Researcher: The target is a bacterial SpoIIAA-like protein: MIEFMKESSAGIVGLHVTGMLHESDYAEFLPKLEELFREHGTLRVLFYADSDFRGWDMSAAWQDASLGFRHAADFERLALVGAPDWVVWCVRLSAFLFKGEVRVFSAEELQDAWHWLRG

The starting design is a minibinder: MIERFRRLVRESLGWTRREVRRRLADNPGLRDRTLEIIDKFERYLMRELDKAEAAGLSRAETREVLAELALQAHYFLMDVNNVFVANEERRRAQ

Backbone model:
Amino acid sequence: MIEFMKESSAGIVGLHVTGMLHESDYAEFLPKLEELFREHGTLRVLFYADSDFRGWDMSAAWQDASLGFRHAADFERLALVGAPDWVVWCVRLSAFLFKGEVRVFSAEELQDAWHWLRG
Amino acid sequence: MIERFRRLVRESLGWTRREVRRRLADNPGLRDRTLEIIDKFERYLMRELDKAEAAGLSRAETREVLAELALQAHYFLMDVNNVFVANEERRRAQ
């Protein structure tokens, strides 16, 4: 499941991800996120991986990677919170040409991540 | 740009191999097959990078090639993680 976090506002977007992600999770989520990119040009994004987050199925992986490819220049800051190491490596690869900044935070550092994004 | 990407590929696949050895230790057949697949994928990526260097591409053309290869590598890591998950589910179901 992907949900927008209540702490989101304007061009600062929090995403709480839980369990296994499927194509249906992206079908509802992607149009909203695409609109935010159009509205603000660049976004500062918090990716909060819940402790029960297990990854993406094949179709969700296509949607996730396609989003990263389309918007590689449009992420101003990306905070990975509670993300397992394999997710961090996936992001490092897809963000190779990324002009913005990526930071990794432990689950206990969620508030530090929000502070960094708002700073 | 290409050399920085080569280093990223080596680091990411080096980490991936260490995880394969650790997380598939209980399944040597799957471990060895997965390591062989990683080797083939790394050789593929390095060949594509060699071709890009030899072609004398513009900076913009090089960025396009690297973006495509980065996307493929992202998928590859996701696939390997799915192998780990499937093996753990098999072990727990015994």

How does it sit on the target?

Modeller: The structures and binding changes here are all computed predictions, not laboratory measurements. The binder lays its first and third helices on a largely hydrophobic surface. In helix 1, Arg4, Phe5 and Leu8 meet target Phe96, while Glu11, Ser12 and Trp15 gather around target Trp89. In helix 3, His74 hydrogen-bonds to the backbone of target Cys90, Tyr75 rests on target Ala61 and Trp62, and Asn81 hydrogen-bonds to target Trp86.

Researcher: What does p.Ala70Gly do in the binder's helix 3?

Modeller: Predicted affinity is about the same. Alanine only grazes target Leu93, and glycine brushes that residue and target Ser94, so the methyl group seems to contribute little here. The swap is not kept.

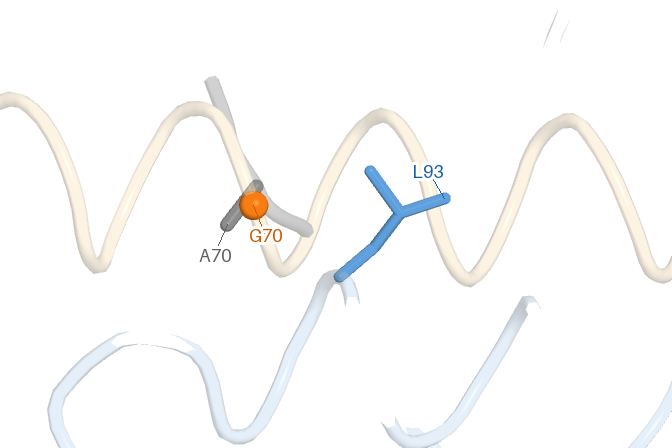
The swap p.Ala70Gly beside target Leu93, with the old side chain gray, the new residue orange and target residues blue. Each close-up shows one of several predicted models, with close polar atoms joined by dashes; the discussion ignores those that don't recur across predictions.

Researcher: And p.Met1Lys, in the binder's opening loop?

Modeller: It comes out level in the prediction. Methionine lies against target Phe96, which lysine hardly reaches. Elsewhere, binder Tyr75 gains target Met58 and binder Arg63 loses target Leu97. The methionine contact appears dispensable, and the starting design stays.

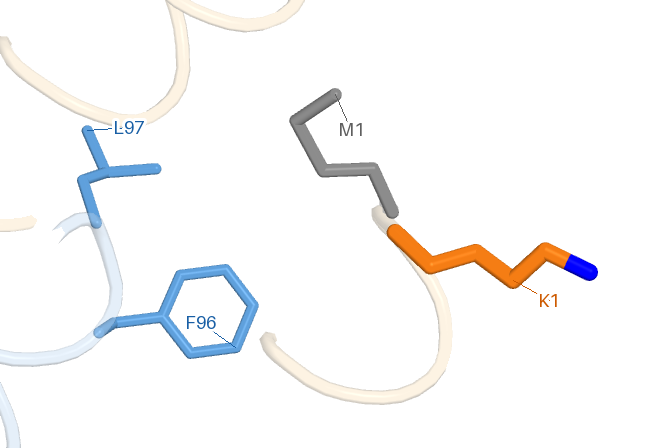
The swap p.Met1Lys with target Phe96 and Leu97.

Researcher: What about p.Glu11Ile together with p.Asn82Tyr?

Modeller: The pair is predicted to weaken binding greatly and is dropped. Beforehand, Glu11 in helix 1 leans on target Trp89, and Asn82 in helix 3 skims target Trp56. The new design cannot be placed reliably on the target, so there are no new contacts to explain the loss or single out either swap.

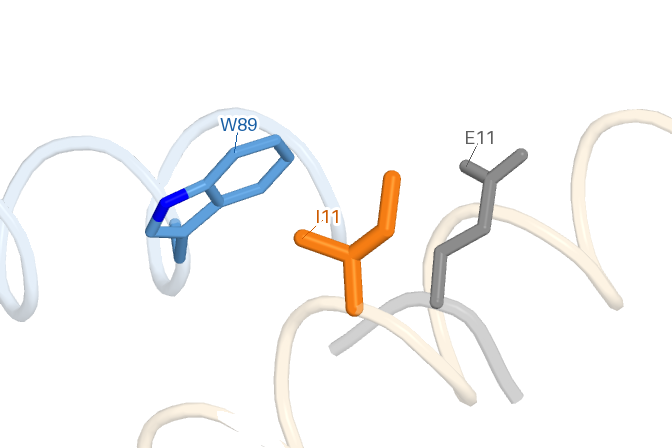
The swap p.Glu11Ile beside target Trp89.

Researcher: What happens with p.Asn81Ile in helix 3?

Modeller: Predicted binding is essentially unchanged. Asparagine both touches target Trp86 and hydrogen-bonds to it, while isoleucine keeps only the touch. Either the bond matters little or the added nonpolar surface makes up for it. Asn81 stays.

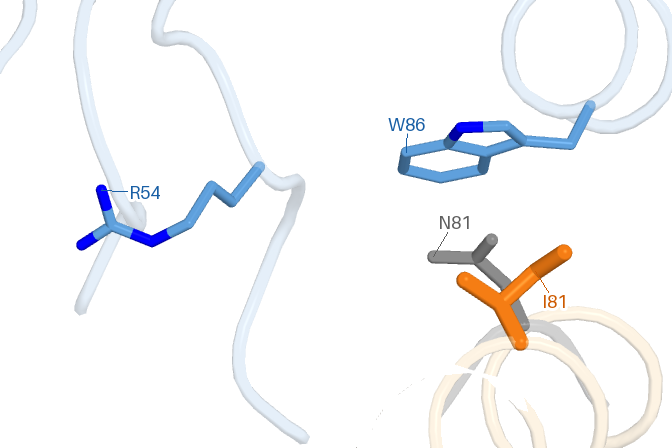
The swap p.Asn81Ile with target Arg54 and Trp86.

Researcher: How does p.Phe5Asp fare in helix 1?

Modeller: It comes out far behind the starting design in the prediction and is discarded. Phenylalanine sits against target Phe96, whereas the aspartate design has no dependable bound arrangement. A short, charged side chain is probably a poor substitute for an aromatic ring beside this nonpolar patch.

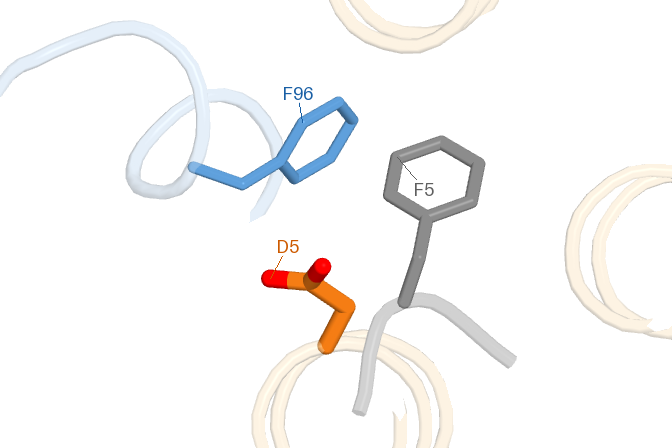
The swap p.Phe5Asp beside target Phe96.

Researcher: What of the neighbouring swaps p.His74Phe and p.Tyr75Phe in helix 3?

Modeller: Together they are predicted to strengthen binding greatly, making this the best design so far, and both are carried forward. His74 touches target Cys90 and Ser94, with a hydrogen bond to the Cys90 backbone. Phe74 gives up that bond and nestles among target Trp56, Ala61, Trp86 and Cys90. Phe75 keeps the tyrosine's contacts with target Ala61 and Trp62 and adds target Met58. Elsewhere, binder Ala70 settles against target Ser94, and binder Leu77 leaves target Trp89. Wholly nonpolar rings probably suit this greasy surface, since they bury no polar groups, but the gain cannot be assigned to either swap alone.

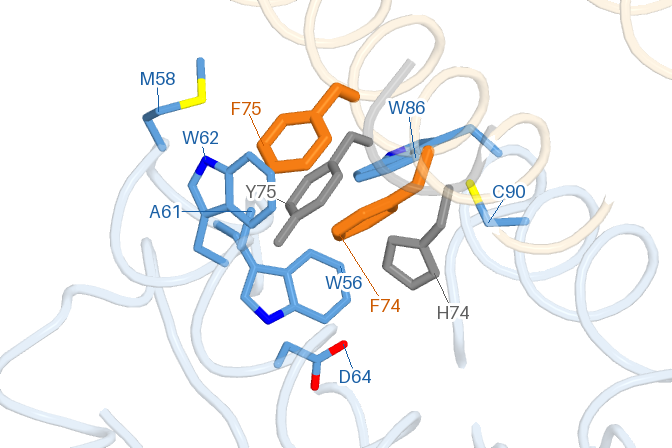
The swaps p.His74Phe and p.Tyr75Phe among target Trp56, Met58, Ala61, Trp62, Trp86 and Cys90.

Researcher: On that background, what does p.Arg4Asn do in helix 1?

Modeller: It is predicted to improve binding, so it joins the two phenylalanines in the best design so far. By this stage Arg4 has no consistent contact with the target, and asparagine has none either. The contacts do not explain the gain.

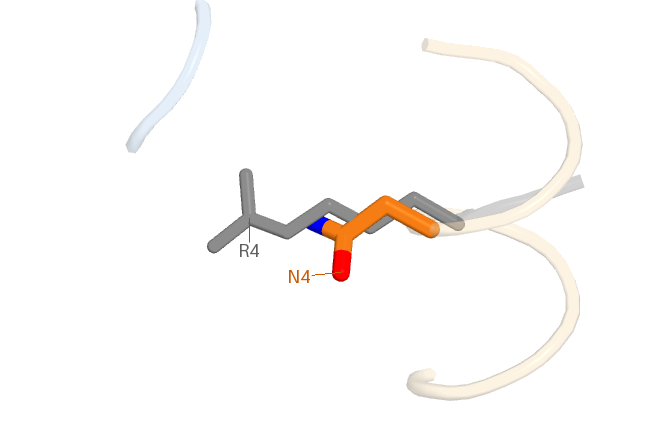
The swap p.Arg4Asn, with no target residue near enough to be drawn.

Researcher: And p.Gly29Glu combined with p.Phe74Val?

Modeller: That design is inferior by the score, and neither swap is kept. Binder position 29, in helix 2, makes no lasting target contact with either residue. Val74 holds on to target Cys90 but loses target Trp56, Ala61 and Trp86. New contacts do appear: binder Ala70 meets target Phe96, binder Leu77 meets target Trp89, and binder Asn81 hydrogen-bonds to the backbone of target Arg54. Valine may be too small to replace the ring, though an effect of Glu29 cannot be excluded.

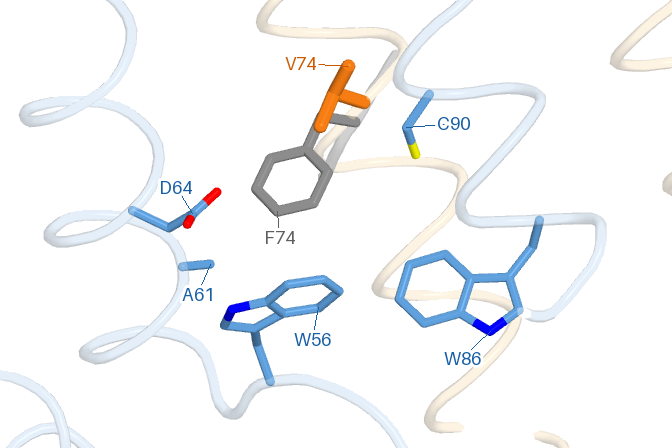
The swap p.Phe74Val with target Trp56, Ala61, Asp64, Trp86 and Cys90.

Researcher: How about two lysines in helix 3, p.Arg63Lys and p.Leu77Lys?

Modeller: Predicted affinity is lower, so both are set aside. Arg63 lies against target Phe96 and Leu97 and hydrogen-bonds to their backbones, while Lys63 merely touches Phe96. Leu77 rests on target Cys90, and Lys77 also reaches target Trp86. Binder Asn81 gains the backbone bond to target Arg54, and binder Leu8 loses target Leu93. The cost could come from the missing arginine bonds, from a charge in nonpolar surroundings, or from both.

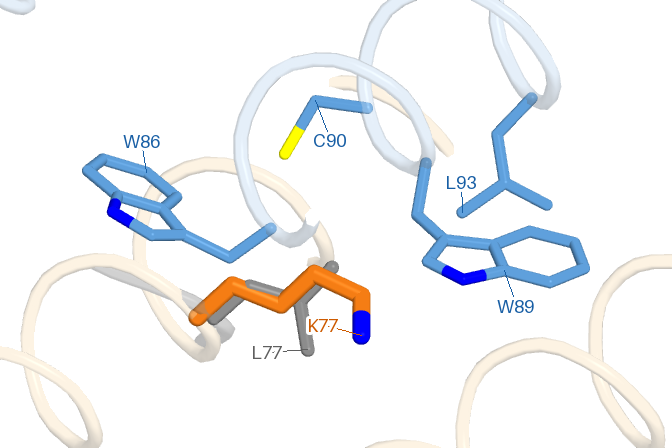
The swap p.Leu77Lys with target Trp86, Trp89, Cys90 and Leu93.

Researcher: What do p.Ala70Ser and p.Leu77Glu do in the same helix?

Modeller: They are predicted to impair binding and are not retained. Serine touches target Ser94 just as alanine does. Glutamate keeps the leucine's contact with target Cys90 and adds target Trp86. No contact is lost, so the penalty may lie in taking polar groups away from water, although the two swaps are not separated.

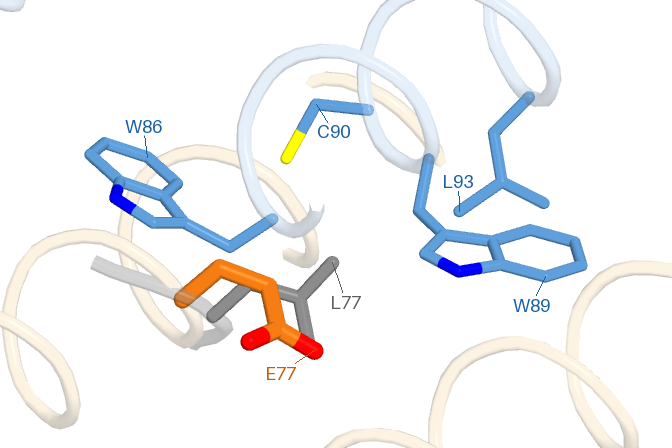
The swap p.Leu77Glu with target Trp86, Trp89, Cys90 and Leu93.

Researcher: And p.Phe75Trp on its own?

Modeller: Predicted affinity is much lower, and Phe75 stays. Tryptophan meets the same target residues as phenylalanine, namely Met58, Ala61 and Trp62, so the contacts alone do not account for the drop. Its larger double ring may fit this spot poorly.

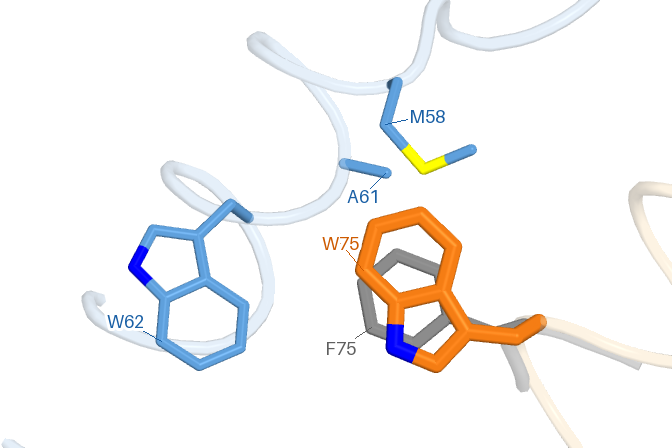
The swap p.Phe75Trp with target Met58, Ala61 and Trp62.

Researcher: What follows from p.Ala67Glu with p.Phe74Leu, both in helix 3?

Modeller: The prediction puts this design far behind the best design so far, and it is dropped. Glutamate touches target Leu97 as alanine does, but sets a charge beside that nonpolar side chain. Leu74 retains only target Cys90 among the ring's partners. Binder Leu8 loses target Leu93, while binder Leu77 gains target Trp89, and binder Asn81 and Asn82 hydrogen-bond to the backbones of target Arg54 and Trp56, respectively. Those additions apparently do not compensate, and either swap could be responsible.

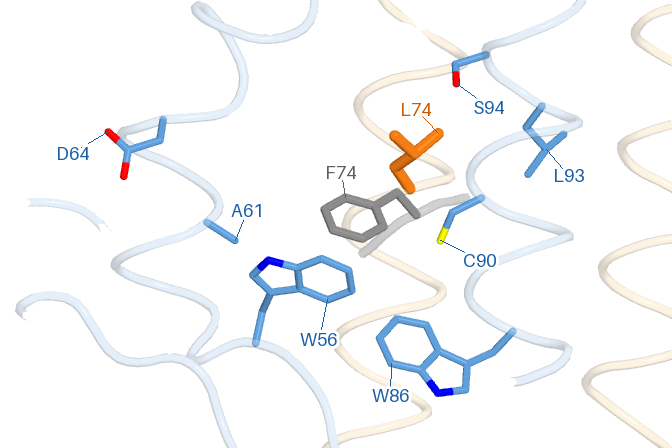
The swap p.Phe74Leu among target Trp56, Ala61, Trp86, Cys90, Leu93 and Ser94.

Researcher: Back in helix 1, what about p.Ser12Ala?

Modeller: The two designs are roughly tied by the score. Serine and alanine both sit against target Trp89, which suggests that the hydroxyl is not needed there. Ser12 remains.

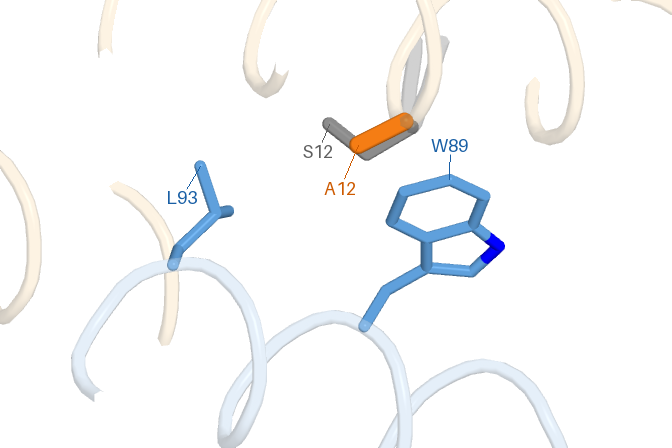
The swap p.Ser12Ala with target Trp89 and Leu93.

Researcher: How do p.Glu11Asp and p.Leu77Ile fare together?

Modeller: They are predicted to weaken binding and are left out. The shorter aspartate still reaches target Trp89 from helix 1. In helix 3, isoleucine keeps target Cys90 and gains target Trp86, while binder Phe74 loses that tryptophan. Isoleucine branches closer to the backbone than leucine and may disturb the nearby ring, but the aspartate could also contribute.

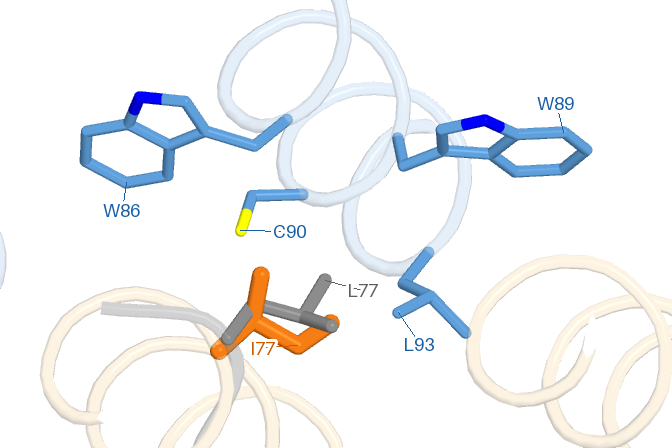
The swap p.Leu77Ile with target Trp86, Trp89, Cys90 and Leu93.

Researcher: What about p.Leu8Phe in helix 1 with p.Leu71Tyr in helix 3?

Modeller: By the score, that design is far inferior, so both leucines stay. Leu8 lies against target Leu93 and Leu71 against target Trp62. With the aromatic replacements, the binder's position on the target is uncertain. Extra bulk might crowd the interface, but there are no trustworthy contacts to confirm that.

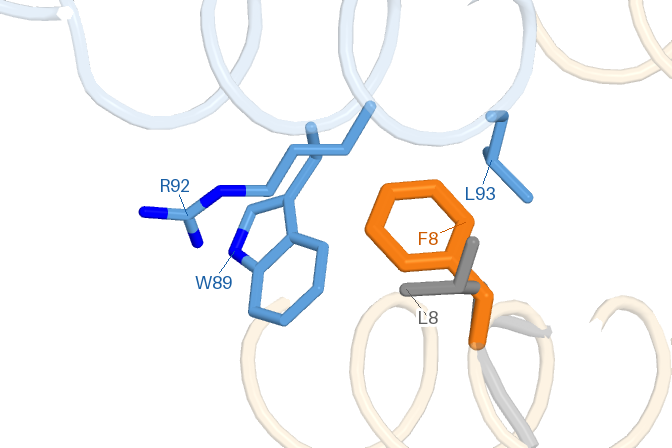
The swap p.Leu8Phe, laid onto the earlier design's pose, with target Trp89, Arg92 and Leu93.

Researcher: And p.Leu8Ala with p.Phe74Leu?

Modeller: This pair is predicted to impair binding severely and is not kept. Where Leu8 rests on target Leu93, alanine only brushes it and target Trp89. Leu74 keeps target Trp56 and Cys90 but loses target Ala61 and Trp86. Helix 3 also sheds the contacts of Ala67 with target Leu97, Phe75 with target Trp62 and Met78 with target Ala61, although binder Met1 gains target Phe96. Smaller side chains on both helices probably loosen the fit, with each swap's share unknown.

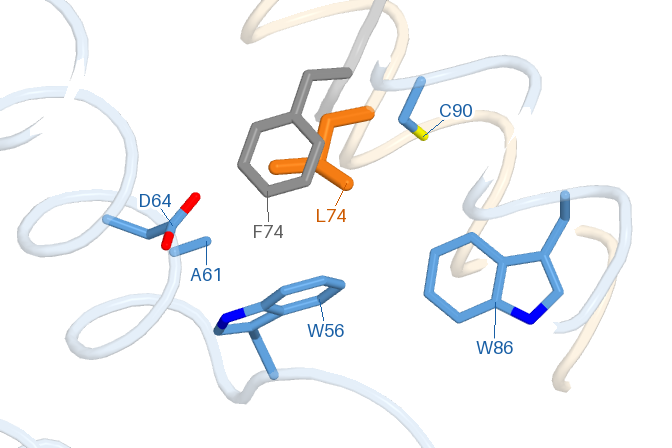
The swap p.Phe74Leu with target Trp56, Ala61, Asp64, Trp86 and Cys90.

Researcher: Which design is best overall?

Modeller: The one carrying p.Arg4Asn, p.His74Phe and p.Tyr75Phe comes out far ahead of the start in the prediction, with a confidently modelled interface. Its sequence is: MIENFRRLVRESLGWTRREVRRRLADNPGLRDRTLEIIDKFERYLMRELDKAEAAGLSRAETREVLAELALQAFFFLMDVNNVFVANEERRRAQ

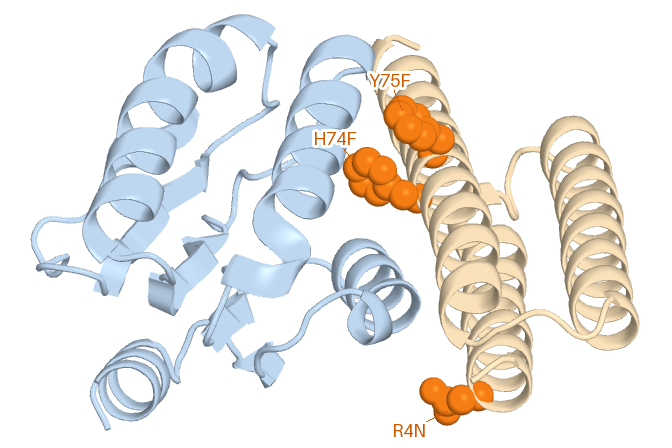
The whole final complex, with the target pale blue, the binder pale orange and the side chains that differ from the start as orange spheres.

Researcher: What does this target want from a binder?

Modeller: The predictions favor closely fitted nonpolar side chains, centred on phenylalanines at binder positions 74 and 75. The first spans target Trp56, Ala61, Trp86 and Cys90, and the second covers target Met58, Ala61 and Trp62, with binder Leu71, Leu77 and Met78 around them. In helix 1, Phe5 and Leu8 cover the patch at target Leu93 and Phe96, and Trp15 lies by target Trp86 and Trp89. Binder Arg63 supplies hydrogen bonds to the target backbone. Asparagine is favored over arginine at binder position 4, for no evident interface reason, while positions 1, 12, 70 and 81 each tolerate the swap tried there alone.

The clearest things to avoid in the binder are aspartate at 5 and tryptophan at 75. With less certainty, because the swaps come in pairs, the predictions also disfavor smaller aliphatic residues at 74, charge at 67 or 77, and replacing Leu8, Glu11, Arg63, Leu71 or Leu77.